# Mutating an antibody Fv against a Bacillaceae YcaO domain-containing protein

The target is a YcaO domain-containing protein from Bacillaceae, and the sequence used may represent a single domain of it.

Target: MKIRSIRKCVELEVFDIHIKRGFTIIIEVFNRSNDYVGFAMTTYQKYECFTGVGYHKNQKECALAAYNDLLSQISRDCTLK

Starting Fv: VH: QVQLVQSGAEVKKPGSSVKVSCKVSGGSDGFHADNWVRQAPGQGLEWMGRIIPFDGNTNYAQKFQGRVTITADESTSTAYMELSSLRSEDTAVYYCARDEYEDYETIWGQGTMVTVSS VL: DIQMTQSPSSLSASVGDRVTITCQASQDISSFLNWYQHKPGKAPNLLISDATYLETGVPSRFSGSGSGTHFTFTISSLQPEDIATYYCQHDEFLRSWTFGQGTKLEIK

Predicted starting complex, target first:
């Protein structure tokens, strides 16, 4: 199999938020042509199935949107009781 | 500086309900959770439940499921805990406690004595 | 649901003694365990977070250790003002809190 190309139209900024030892929230913010998209995830194995998603024209606000979406998902999911 | 100020002591009859308030001053705009904990005389600390005011999501301890209701009013920065069908065993000091996740800080209210007696 | 079991339930010691309290979790909670001091008429006071982190302003005679399911809280040299009930507490981030049953510490 031959990889033909990887389209690089995104500048990436990574934010690390240390909650506790062994529990970090990592937020990847991709620069798109007209805005940003952010993905928040955690290093804590119990919650590694969650991904927060955020969209904003401002990079920091995009990170915050993804972060809040991640925290809302963690707080609502009763299946990990 | 964040402060939690609770409503005053209450005396209630069995079978009634109590609603304790917890007003937050100096709080951040960050993501947070408002927890409720009680201690009956001679007993240990007991978590009752919490609310995430951002979206109104609640989680209650199994022991209180069906009797406790936790709410929040973001416009007044106030959380509420209502306990129904009161019994003498519900006589306790009730605390609110806020987790502010941006600052890794837990802040406690001063406590509210609720006495249930016939 | 996670259970937290403290040992002992009560403890009597002399000023200057080394005091040890243990806490067992019913499942692996990593290092997500706090130690609280609770005195009558006051709100609970967080002494140690994340199993080992001594909170700001807490005297250095207090310490914590452990991870997973077994945790230890130590007062290296007991002082008269340390009379209180001590609780381990698991904070399951954004979901729930679980307290141990408490250890009542008295001075002989």
């Amino acid at each position: 199999m031959k990889i033909r190309s990887i389209r690089k139209c995104v500048e990436l900024e990574v934010f690390d938020i240390h909650i506790k030892r062994g529990f970090t929230i990592i937020i990847e913010v991709f620069n798109r042509s007209n805005d940003y998209v952010g993905f928040a995830m955690t290093t804590y194995q119990k919650y590694e199935c969650f991904t927060g998603v955020g969209y904003h024209k401002n990079q920091k606000e995009c990170a915050l949107a993804a972060y809040n979406d991640l925290l809302s998902q963690i707080s609502r999911d009763c299946t990990l009781k | 500086q964040v402060q939690l100020v609770q409503s005053g002591a209450e005396v209630k009859k069995p079978g009634s309900s109590v609603k304790v308030s917890c007003k937050v001053s100096g709080g951040s705009d960050g993501f947070h959770a408002d927890n409720w904990v009680r201690q009956a005389p001679g007993q240990g600390l007991e978590w009752m439940g919490r609310i995430i005011p951002f979206d109104g999501n609640t989680n209650y301890a199994q022991k209180f499921q069906g009797r406790v209701t936790i709410t929040a009013d973001e416009s007044t920065s106030t959380a509420y805990m209502e306990l129904s069908s009161l019994r003498s065993e519900d006589t306790a000091v009730y605390y609110c406690a806020r987790d502010e996740y941006e600052d890794y800080e837990t802040i406690w209210g001063q406590g509210t004595m609720v006495t249930v007696s016939s | 649901d996670i259970q937290m079991t403290q040992s002992p339930s009560s403890l009597s010691a002399s000023v200057g003694d080394r005091v040890t309290i243990t806490c067992q979790a019913s499942q692996d909670i990593s290092s997500f365990l706090n130690w609280y001091q609770h005195k009558p008429g006051k709100a609970p006071n967080l002494l140690i977070s994340d199993a080992t982190y001594l909170e700001t302003g807490v005297p250095s005679r207090f310490s914590g250790s452990g991870s997973g399911t077994h945790f230890t809280f130590t007062i290296s040299s007991l002082q008269p003002e340390d009379i209180a009930t001590y609780y381990c507490q698991h904070d399951e981030f954004l979901r729930s809190w679980t307290f141990g049953q408490g250890t009542k510490l008295e001075i002989k």

The site combines a strand bearing Ile19 and Lys20, a helix running through Asn68, Leu71 and Ser75, and loops carrying Tyr44, Lys46, Tyr47 and Arg76. Initially, VH contacts the helix, Ile19 and Arg76, while VL spans the strand, helix and loops.

Antibody residues are labelled VH or VL and numbered sequentially along each chain; unlabelled residues belong to the target. Each design is compared with its parent, the best sequence so far. All structures and binding changes are computed, with none measured in the laboratory.

## 1. VH p.Tyr101Phe + VL p.Asp91Gly

This design ranks lower than the starting Fv. In the parent, VH Tyr101 (CDR-H3) grazes Tyr67 and VL Asp91 (CDR-L3) grazes Lys20. The mutations remove a hydroxyl and a negative charge, but no reliable complex emerges, and such marginal contacts do not explain the decline.

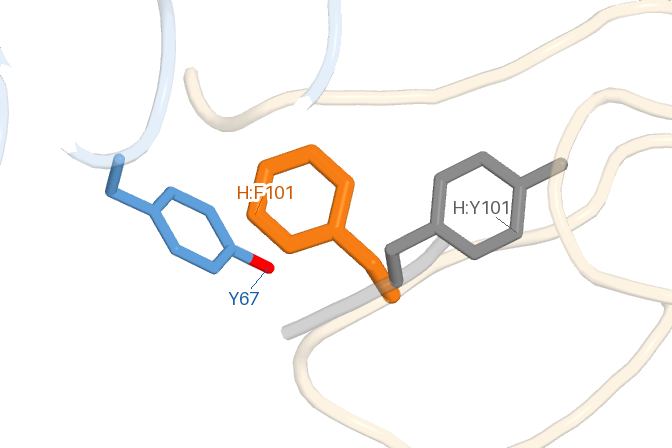
VH p.Tyr101Phe is overlaid on the parent pose near Tyr67, with the old side chain gray, the new one orange and target residues blue. Dashes in these pictures mark polar contacts in a single prediction; the text follows the consensus of the predictions, so the two can differ.

## 2. VH p.Thr106Ile + VL p.Asp50Pro

The modelled interface improves greatly. In CDR-L2, VL Asp50 lay against Lys20, whereas proline packs against Arg21. VH Ile106 brushes Lys20, where threonine had no stable contact. Lys20 gains a salt bridge with VH Asp99 and packing from VH Tyr101, and VH Glu102 reaches Ile17, although VL Phe32 and VL Phe93 give up some packing.

The benefit may come from CDR-H3 engaging the strand more closely, but neither mutation is tested alone. Both are kept, and design 2 becomes the parent.

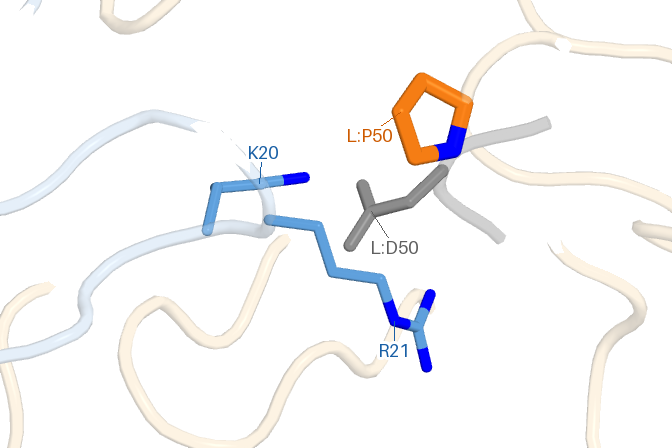
VL p.Asp50Pro is shown with Lys20 and Arg21.

## 3. VH p.Asp55Asn + VH p.Glu102Asp + VH p.Asp103Trp

Computed binding goes down. VH Glu102 packed against Ile17, hydrogen-bonded to Tyr67 and paired backbone to backbone with Ile19; the shorter aspartate only skims Ile19 and Tyr67. In CDR-H2, VH Asn55 keeps the hydrogen bond to Ser72 but, being neutral, loses the Arg76 salt bridge. VH position 103 has no stable contact before or after.

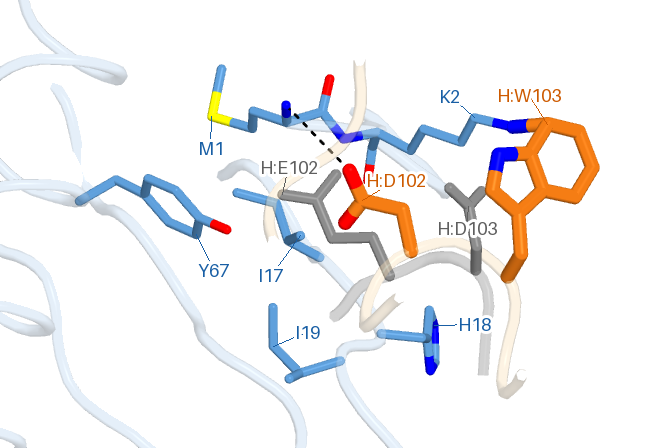
VH p.Glu102Asp + VH p.Asp103Trp are shown near Ile17, His18, Ile19 and Tyr67.

## 4. VH p.Glu102Asp + VH p.Asp103Arg

This pair is expected to hurt. VH Asp102 retains only a glancing contact with Tyr67, and VH Arg103 finds no steady partner. A new hydrogen bond from VH Asn57 to the Ser75 backbone does not compensate. Together with design 3, this suggests that glutamate's length matters at VH 102, since aspartate preserves the charge.

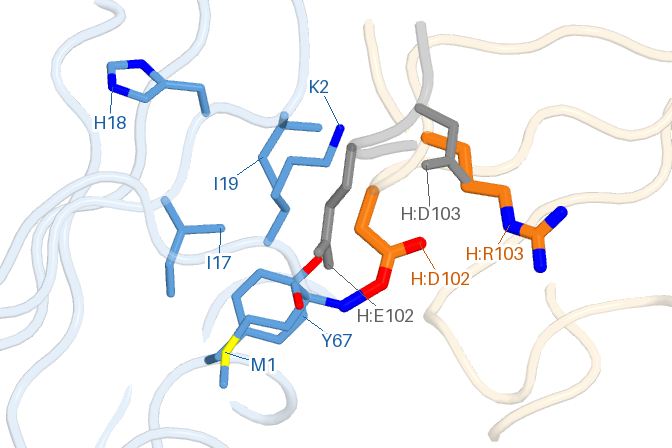
VH p.Glu102Asp + VH p.Asp103Arg are shown with the Ile17–Ile19 strand and Tyr67.

## 5. VH p.Asp55Phe + VH p.Tyr104Arg + VL p.Arg95Gln

The modelled interface deteriorates sharply. VH Tyr104 lay along His18 to Arg21, while arginine hardly reaches Lys20, perhaps disfavored by the positive charge there. VL Arg95 packed against Tyr47 and Leu80 and hydrogen-bonded to the Ile74 and Asp77 backbones; glutamine instead meets Leu71 and Ser75. VH Phe55 trades its predecessor's polar contacts for Ile17, Leu64 and Tyr67. The Fv adopts a different pose, so these changes are not purely local.

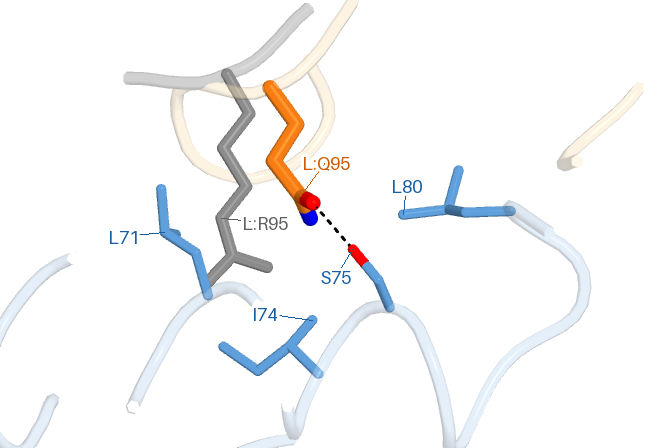
VL p.Arg95Gln is shown with Leu71, Ile74, Ser75 and Leu80, with the parent overlaid on the new pose.

## 6. VH p.Tyr101Leu + VH p.Tyr104Gln + VL p.Phe93Glu

This design ranks far lower. VH Leu101 keeps Ile19 but exchanges Lys20 for Leu71. VH Gln104 hydrogen-bonds to the Ile19 backbone yet no longer covers His18 or Arg21. VL Glu93 loses phenylalanine's packing with Tyr44 and puts a charge beside Phe23. The salt bridge from VH Asp99 to Lys20 also disappears. The smaller side chains probably cover this surface less well than three aromatic rings.

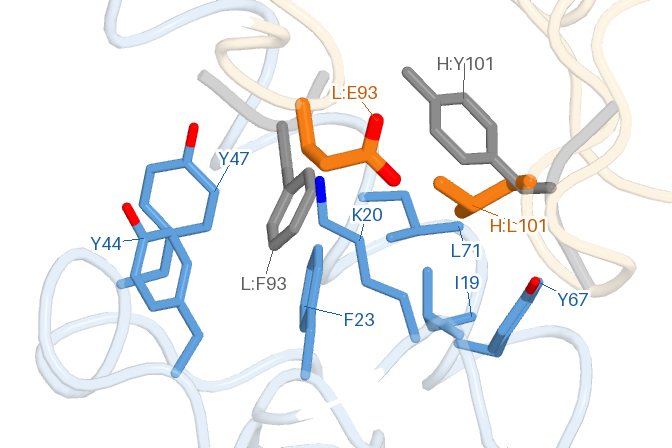
VL p.Phe93Glu + VH p.Tyr101Leu are shown among Ile19, Lys20, Phe23, Tyr44, Tyr47 and Leu71.

## 7. VH p.Phe54Ala + VH p.Tyr104Asn + VL p.Tyr53Phe

Predicted binding goes down. VH Ala54 loses the contact that phenylalanine made with Asn68, and VH Asn104 retains only Lys20 from the stretch that tyrosine covered. In CDR-L2, VL Phe53 packs against Arg21 as tyrosine did, leaving the two smaller VH side chains as the likelier causes.

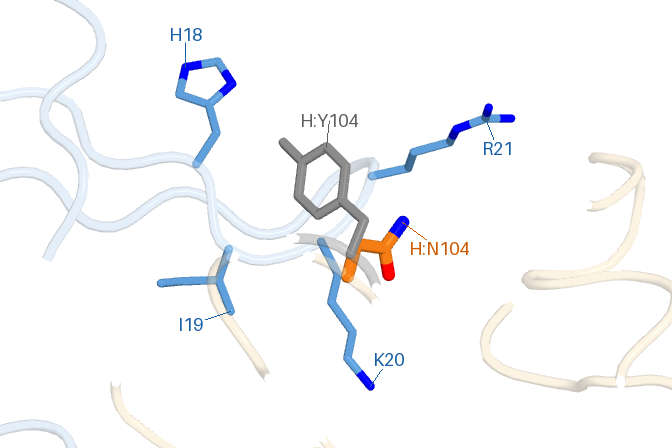
VH p.Tyr104Asn is shown beside His18, Ile19, Lys20 and Arg21.

## 8. VH p.Glu102Ile + VL p.Asp91Tyr

These mutations are expected to hurt badly, and the model cannot place the Fv with confidence. In the parent, VL Asp91 forms a salt bridge with Lys20, which tyrosine cannot supply. Isoleucine at VH 102 cannot reproduce glutamate's hydrogen bond to Tyr67, and its branching may disturb the backbone pairing with Ile19.

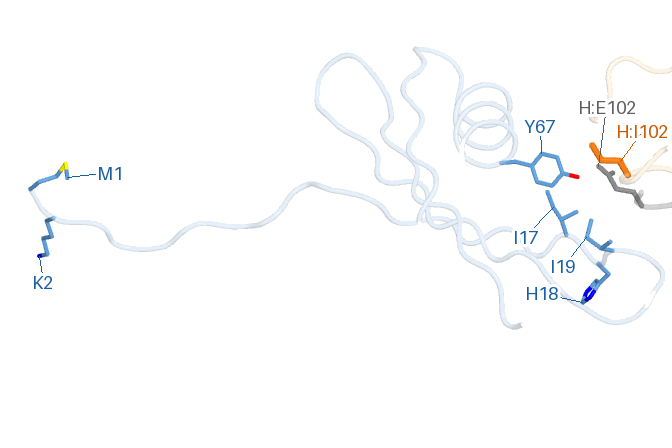
VH p.Glu102Ile is shown near Ile17, His18, Ile19 and Tyr67.

## 9. VH p.Arg50Glu + VL p.Arg95Pro

Computed binding drops steeply, leaving no dependable pose. Both arginines hydrogen-bonded to target backbone around the end of the helix, VH Arg50 (CDR-H2) at Ser75 and VL Arg95 at Ile74 and Asp77. Exposed carbonyls at a helix end generally suit positive donors, a role that neither glutamate nor proline can fill.

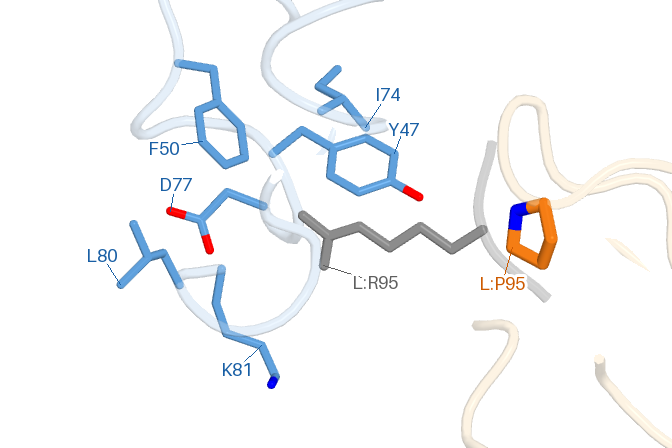
VL p.Arg95Pro is shown with Tyr47, Ile74, Asp77 and Leu80.

## 10. VH p.Phe54Met + VH p.Tyr104Val + VL p.Arg95His

The design ranks well below the parent, and its docking is uncertain. Methionine replaces the ring against Asn68, valine offers much less surface to the His18–Arg21 stretch, and histidine lacks arginine's reach toward Ile74 and Asp77. Any of these could contribute.

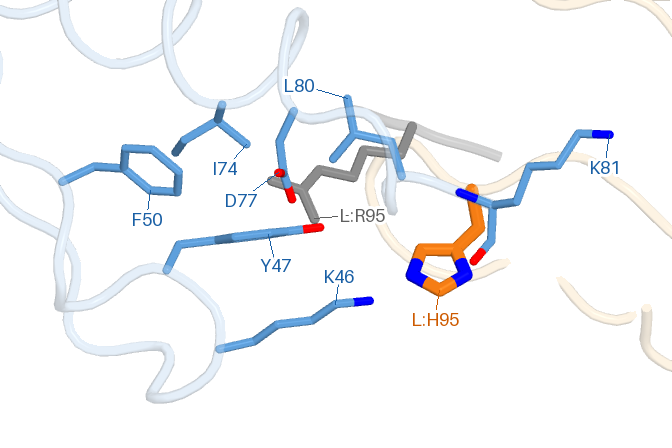
VL p.Arg95His is shown among Tyr47, Ile74, Asp77 and Leu80.

## 11. VH p.Asp55Ser + VH p.Asn57Gly + VH p.Tyr101Arg

A large fall in computed binding follows, with no trustworthy complex. The mutations remove VH Asp55's salt bridge to Arg76 and the VH Asn57 side chain that packed against the same residue. Arginine replaces the VH Tyr101 ring over Ile19 and Lys20, where it may repel the lysine.

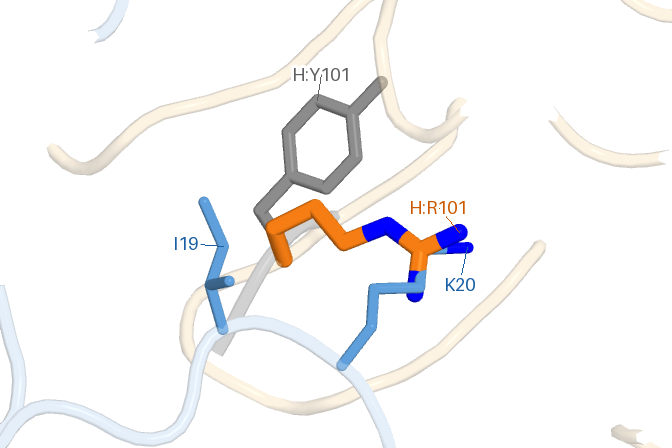
VH p.Tyr101Arg is overlaid on the parent pose beside Ile19 and Lys20.

## 12. VH p.Phe31Leu + VH p.Arg50Lys + VH p.Asp103Glu

The modelled interface deteriorates markedly. In CDR-H1, VH Leu31 preserves phenylalanine's packing against Leu71, and VH 103 still lacks a stable contact. VH Lys50 loses the hydrogen bond to the Ser75 backbone, and VH Asp55 and VH Asn57 both release Arg76, despite some gains at Ile19 and Tyr44. The lysine is the likeliest cause, suggesting that positive charge cannot substitute for arginine's geometry.

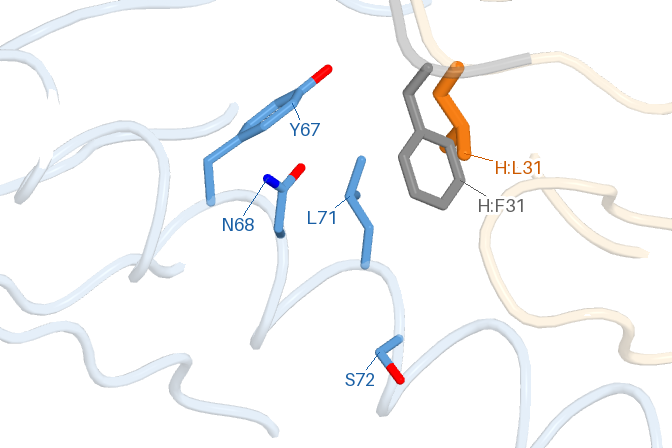
VH p.Phe31Leu is shown with Tyr67, Asn68, Leu71 and Ser72.

## 13. VH p.Phe54Leu + VL p.Tyr53Asp

This combination ranks lower. VL Asp53 replaces packing against Arg21 with a salt bridge, but VH Leu54 loses Asn68. CDR-H3 also gives up its Lys20 salt bridge and packing against Lys20 and Ile17. The new ion pair appears insufficient to offset these losses.

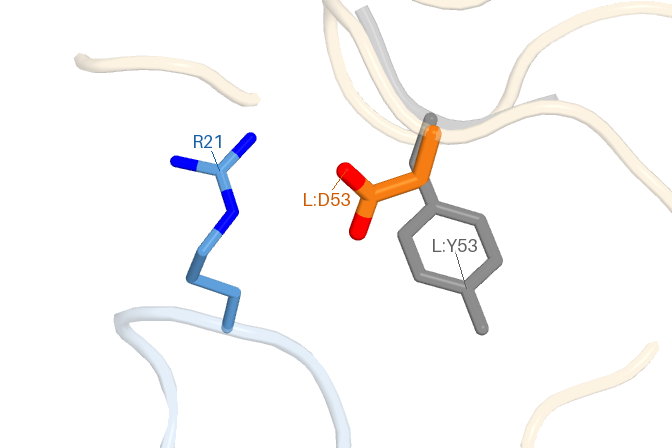
VL p.Tyr53Asp is shown next to Arg21.

## 14. VH p.Asp103Ser + VL p.Tyr53Asn

Computed binding is essentially unchanged. VL Asn53 still packs against Arg21, and VH Ser103, like aspartate, has no persistent target contact. Neither the ring nor the charge appears essential at these positions. Design 2 remains the parent.

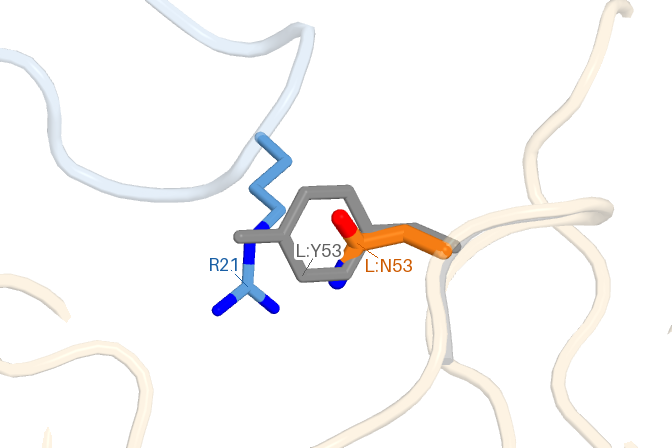
VL p.Tyr53Asn is shown next to Arg21.

## 15. VH p.Phe31Leu + VH p.Phe54Arg + VH p.Asp55Asn

This set is expected to help. VH Leu31 maintains the Leu71 contact. Where phenylalanine only packed against Asn68, VH Arg54 hydrogen-bonds to it and packs against Tyr67, combining a long aliphatic stem with a polar tip. VH Asn55 exchanges the Ser72 hydrogen bond and Arg76 salt bridge for a hydrogen bond to Ser75, while VH Asn57 gains contacts with Ser72 and Ser75.

The other two mutations also occur in lower-ranking designs, making VH Arg54 a plausible but unproven source of the gain. All three are kept, and design 15 becomes the parent.

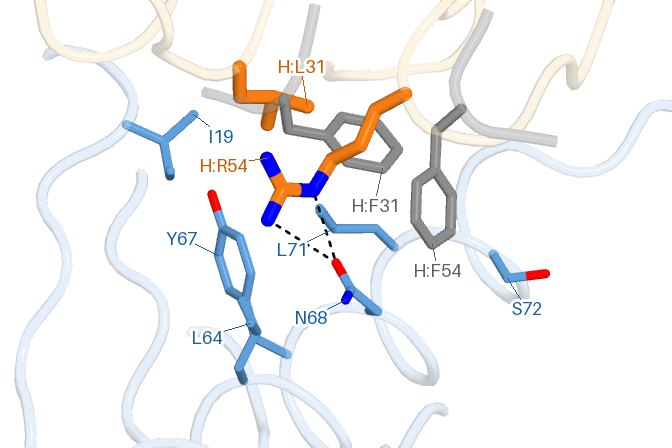
VH p.Phe31Leu + VH p.Phe54Arg are shown along Tyr67, Asn68, Leu71 and Ser72.

## 16. VH p.Glu102His + VL p.Phe32Lys + VL p.Glu92Tyr

Predicted binding goes down sharply, and no credible pose is found. In the parent, VH Glu102 lies against Ile17 and Ile19, VL Phe32 (CDR-L1) packs against Gly22 and Tyr44, and VL Glu92 hydrogen-bonds to Tyr44 and forms a salt bridge with Lys46. Removing two acids and adding a lysine probably suits this lysine-bearing surface poorly.

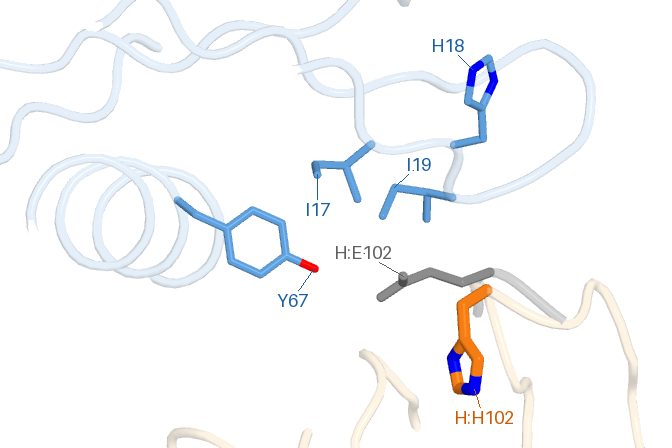
VH p.Glu102His is overlaid on the parent pose near Ile17, His18, Ile19 and Tyr67.

## 17. VH p.Asn59Gly + VH p.Tyr101Thr

The modelled interface deteriorates substantially. VH Thr101 keeps Ile19 but loses Lys20. VH 59 shifts from grazing Asp77 to grazing Cys78 and Leu80, with which VH Tyr60 now forms backbone hydrogen bonds. Meanwhile, VH Glu102 and VH Tyr104 lose packing against Ile19, and VL Glu55 loses its Arg21 salt bridge. The weakened hold on the strand appears to outweigh the new loop contacts.

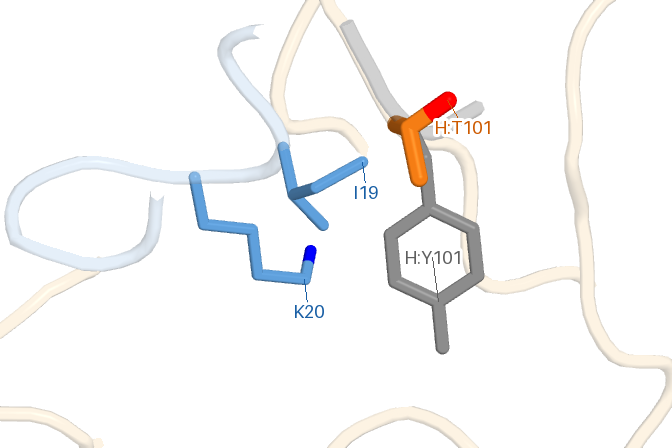
VH p.Tyr101Thr is shown beside Ile19 and Lys20.

## Final design and target preferences

Design 15 is the best overall and ranks far higher than the starting Fv, with a confidently predicted interface. It carries VH p.Phe31Leu + VH p.Phe54Arg + VH p.Asp55Asn + VH p.Thr106Ile + VL p.Asp50Pro.

Final Fv: VH: QVQLVQSGAEVKKPGSSVKVSCKVSGGSDGLHADNWVRQAPGQGLEWMGRIIPRNGNTNYAQKFQGRVTITADESTSTAYMELSSLRSEDTAVYYCARDEYEDYEIIWGQGTMVTVSS VL: DIQMTQSPSSLSASVGDRVTITCQASQDISSFLNWYQHKPGKAPNLLISPATYLETGVPSRFSGSGSGTHFTFTISSLQPEDIATYYCQHDEFLRSWTFGQGTKLEIK

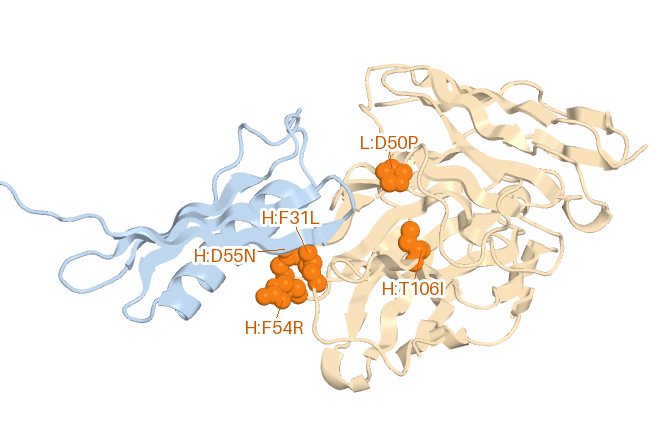
The final complex is shown with the target pale blue, the Fv pale orange and side chains that differ from the start as orange spheres.

These preferences are inferred from combined mutations. Along Ile17 to Arg21, the predictions favor tyrosines at VH 101 and VH 104, glutamate at VH 102 and proline at VL 50. Acidic partners surround the basic residues: VH Asp99 and VL Asp91 for Lys20, VL Glu55 for Arg21, and VL Glu92 for Lys46.

Around Phe23, Tyr44 and Leu71, they favor hydrophobic packing from VL Phe32, VL Phe93, VL Leu94 and VH Leu31. The helix also suits hydrogen-bonding side chains: VH Arg54 at Asn68, VH Asn55 and VH Asn57 at Ser75, and VH Arg50 and VL Arg95 at the Ser75 and Ile74 backbones. VH 103 and VL 53 appear more tolerant, and the Arg76 salt bridge seems dispensable.

The predictions argue against replacing the two CDR-H3 tyrosines, shortening VH Glu102, substituting either backbone-binding arginine, or removing acids near Lys20 and Lys46.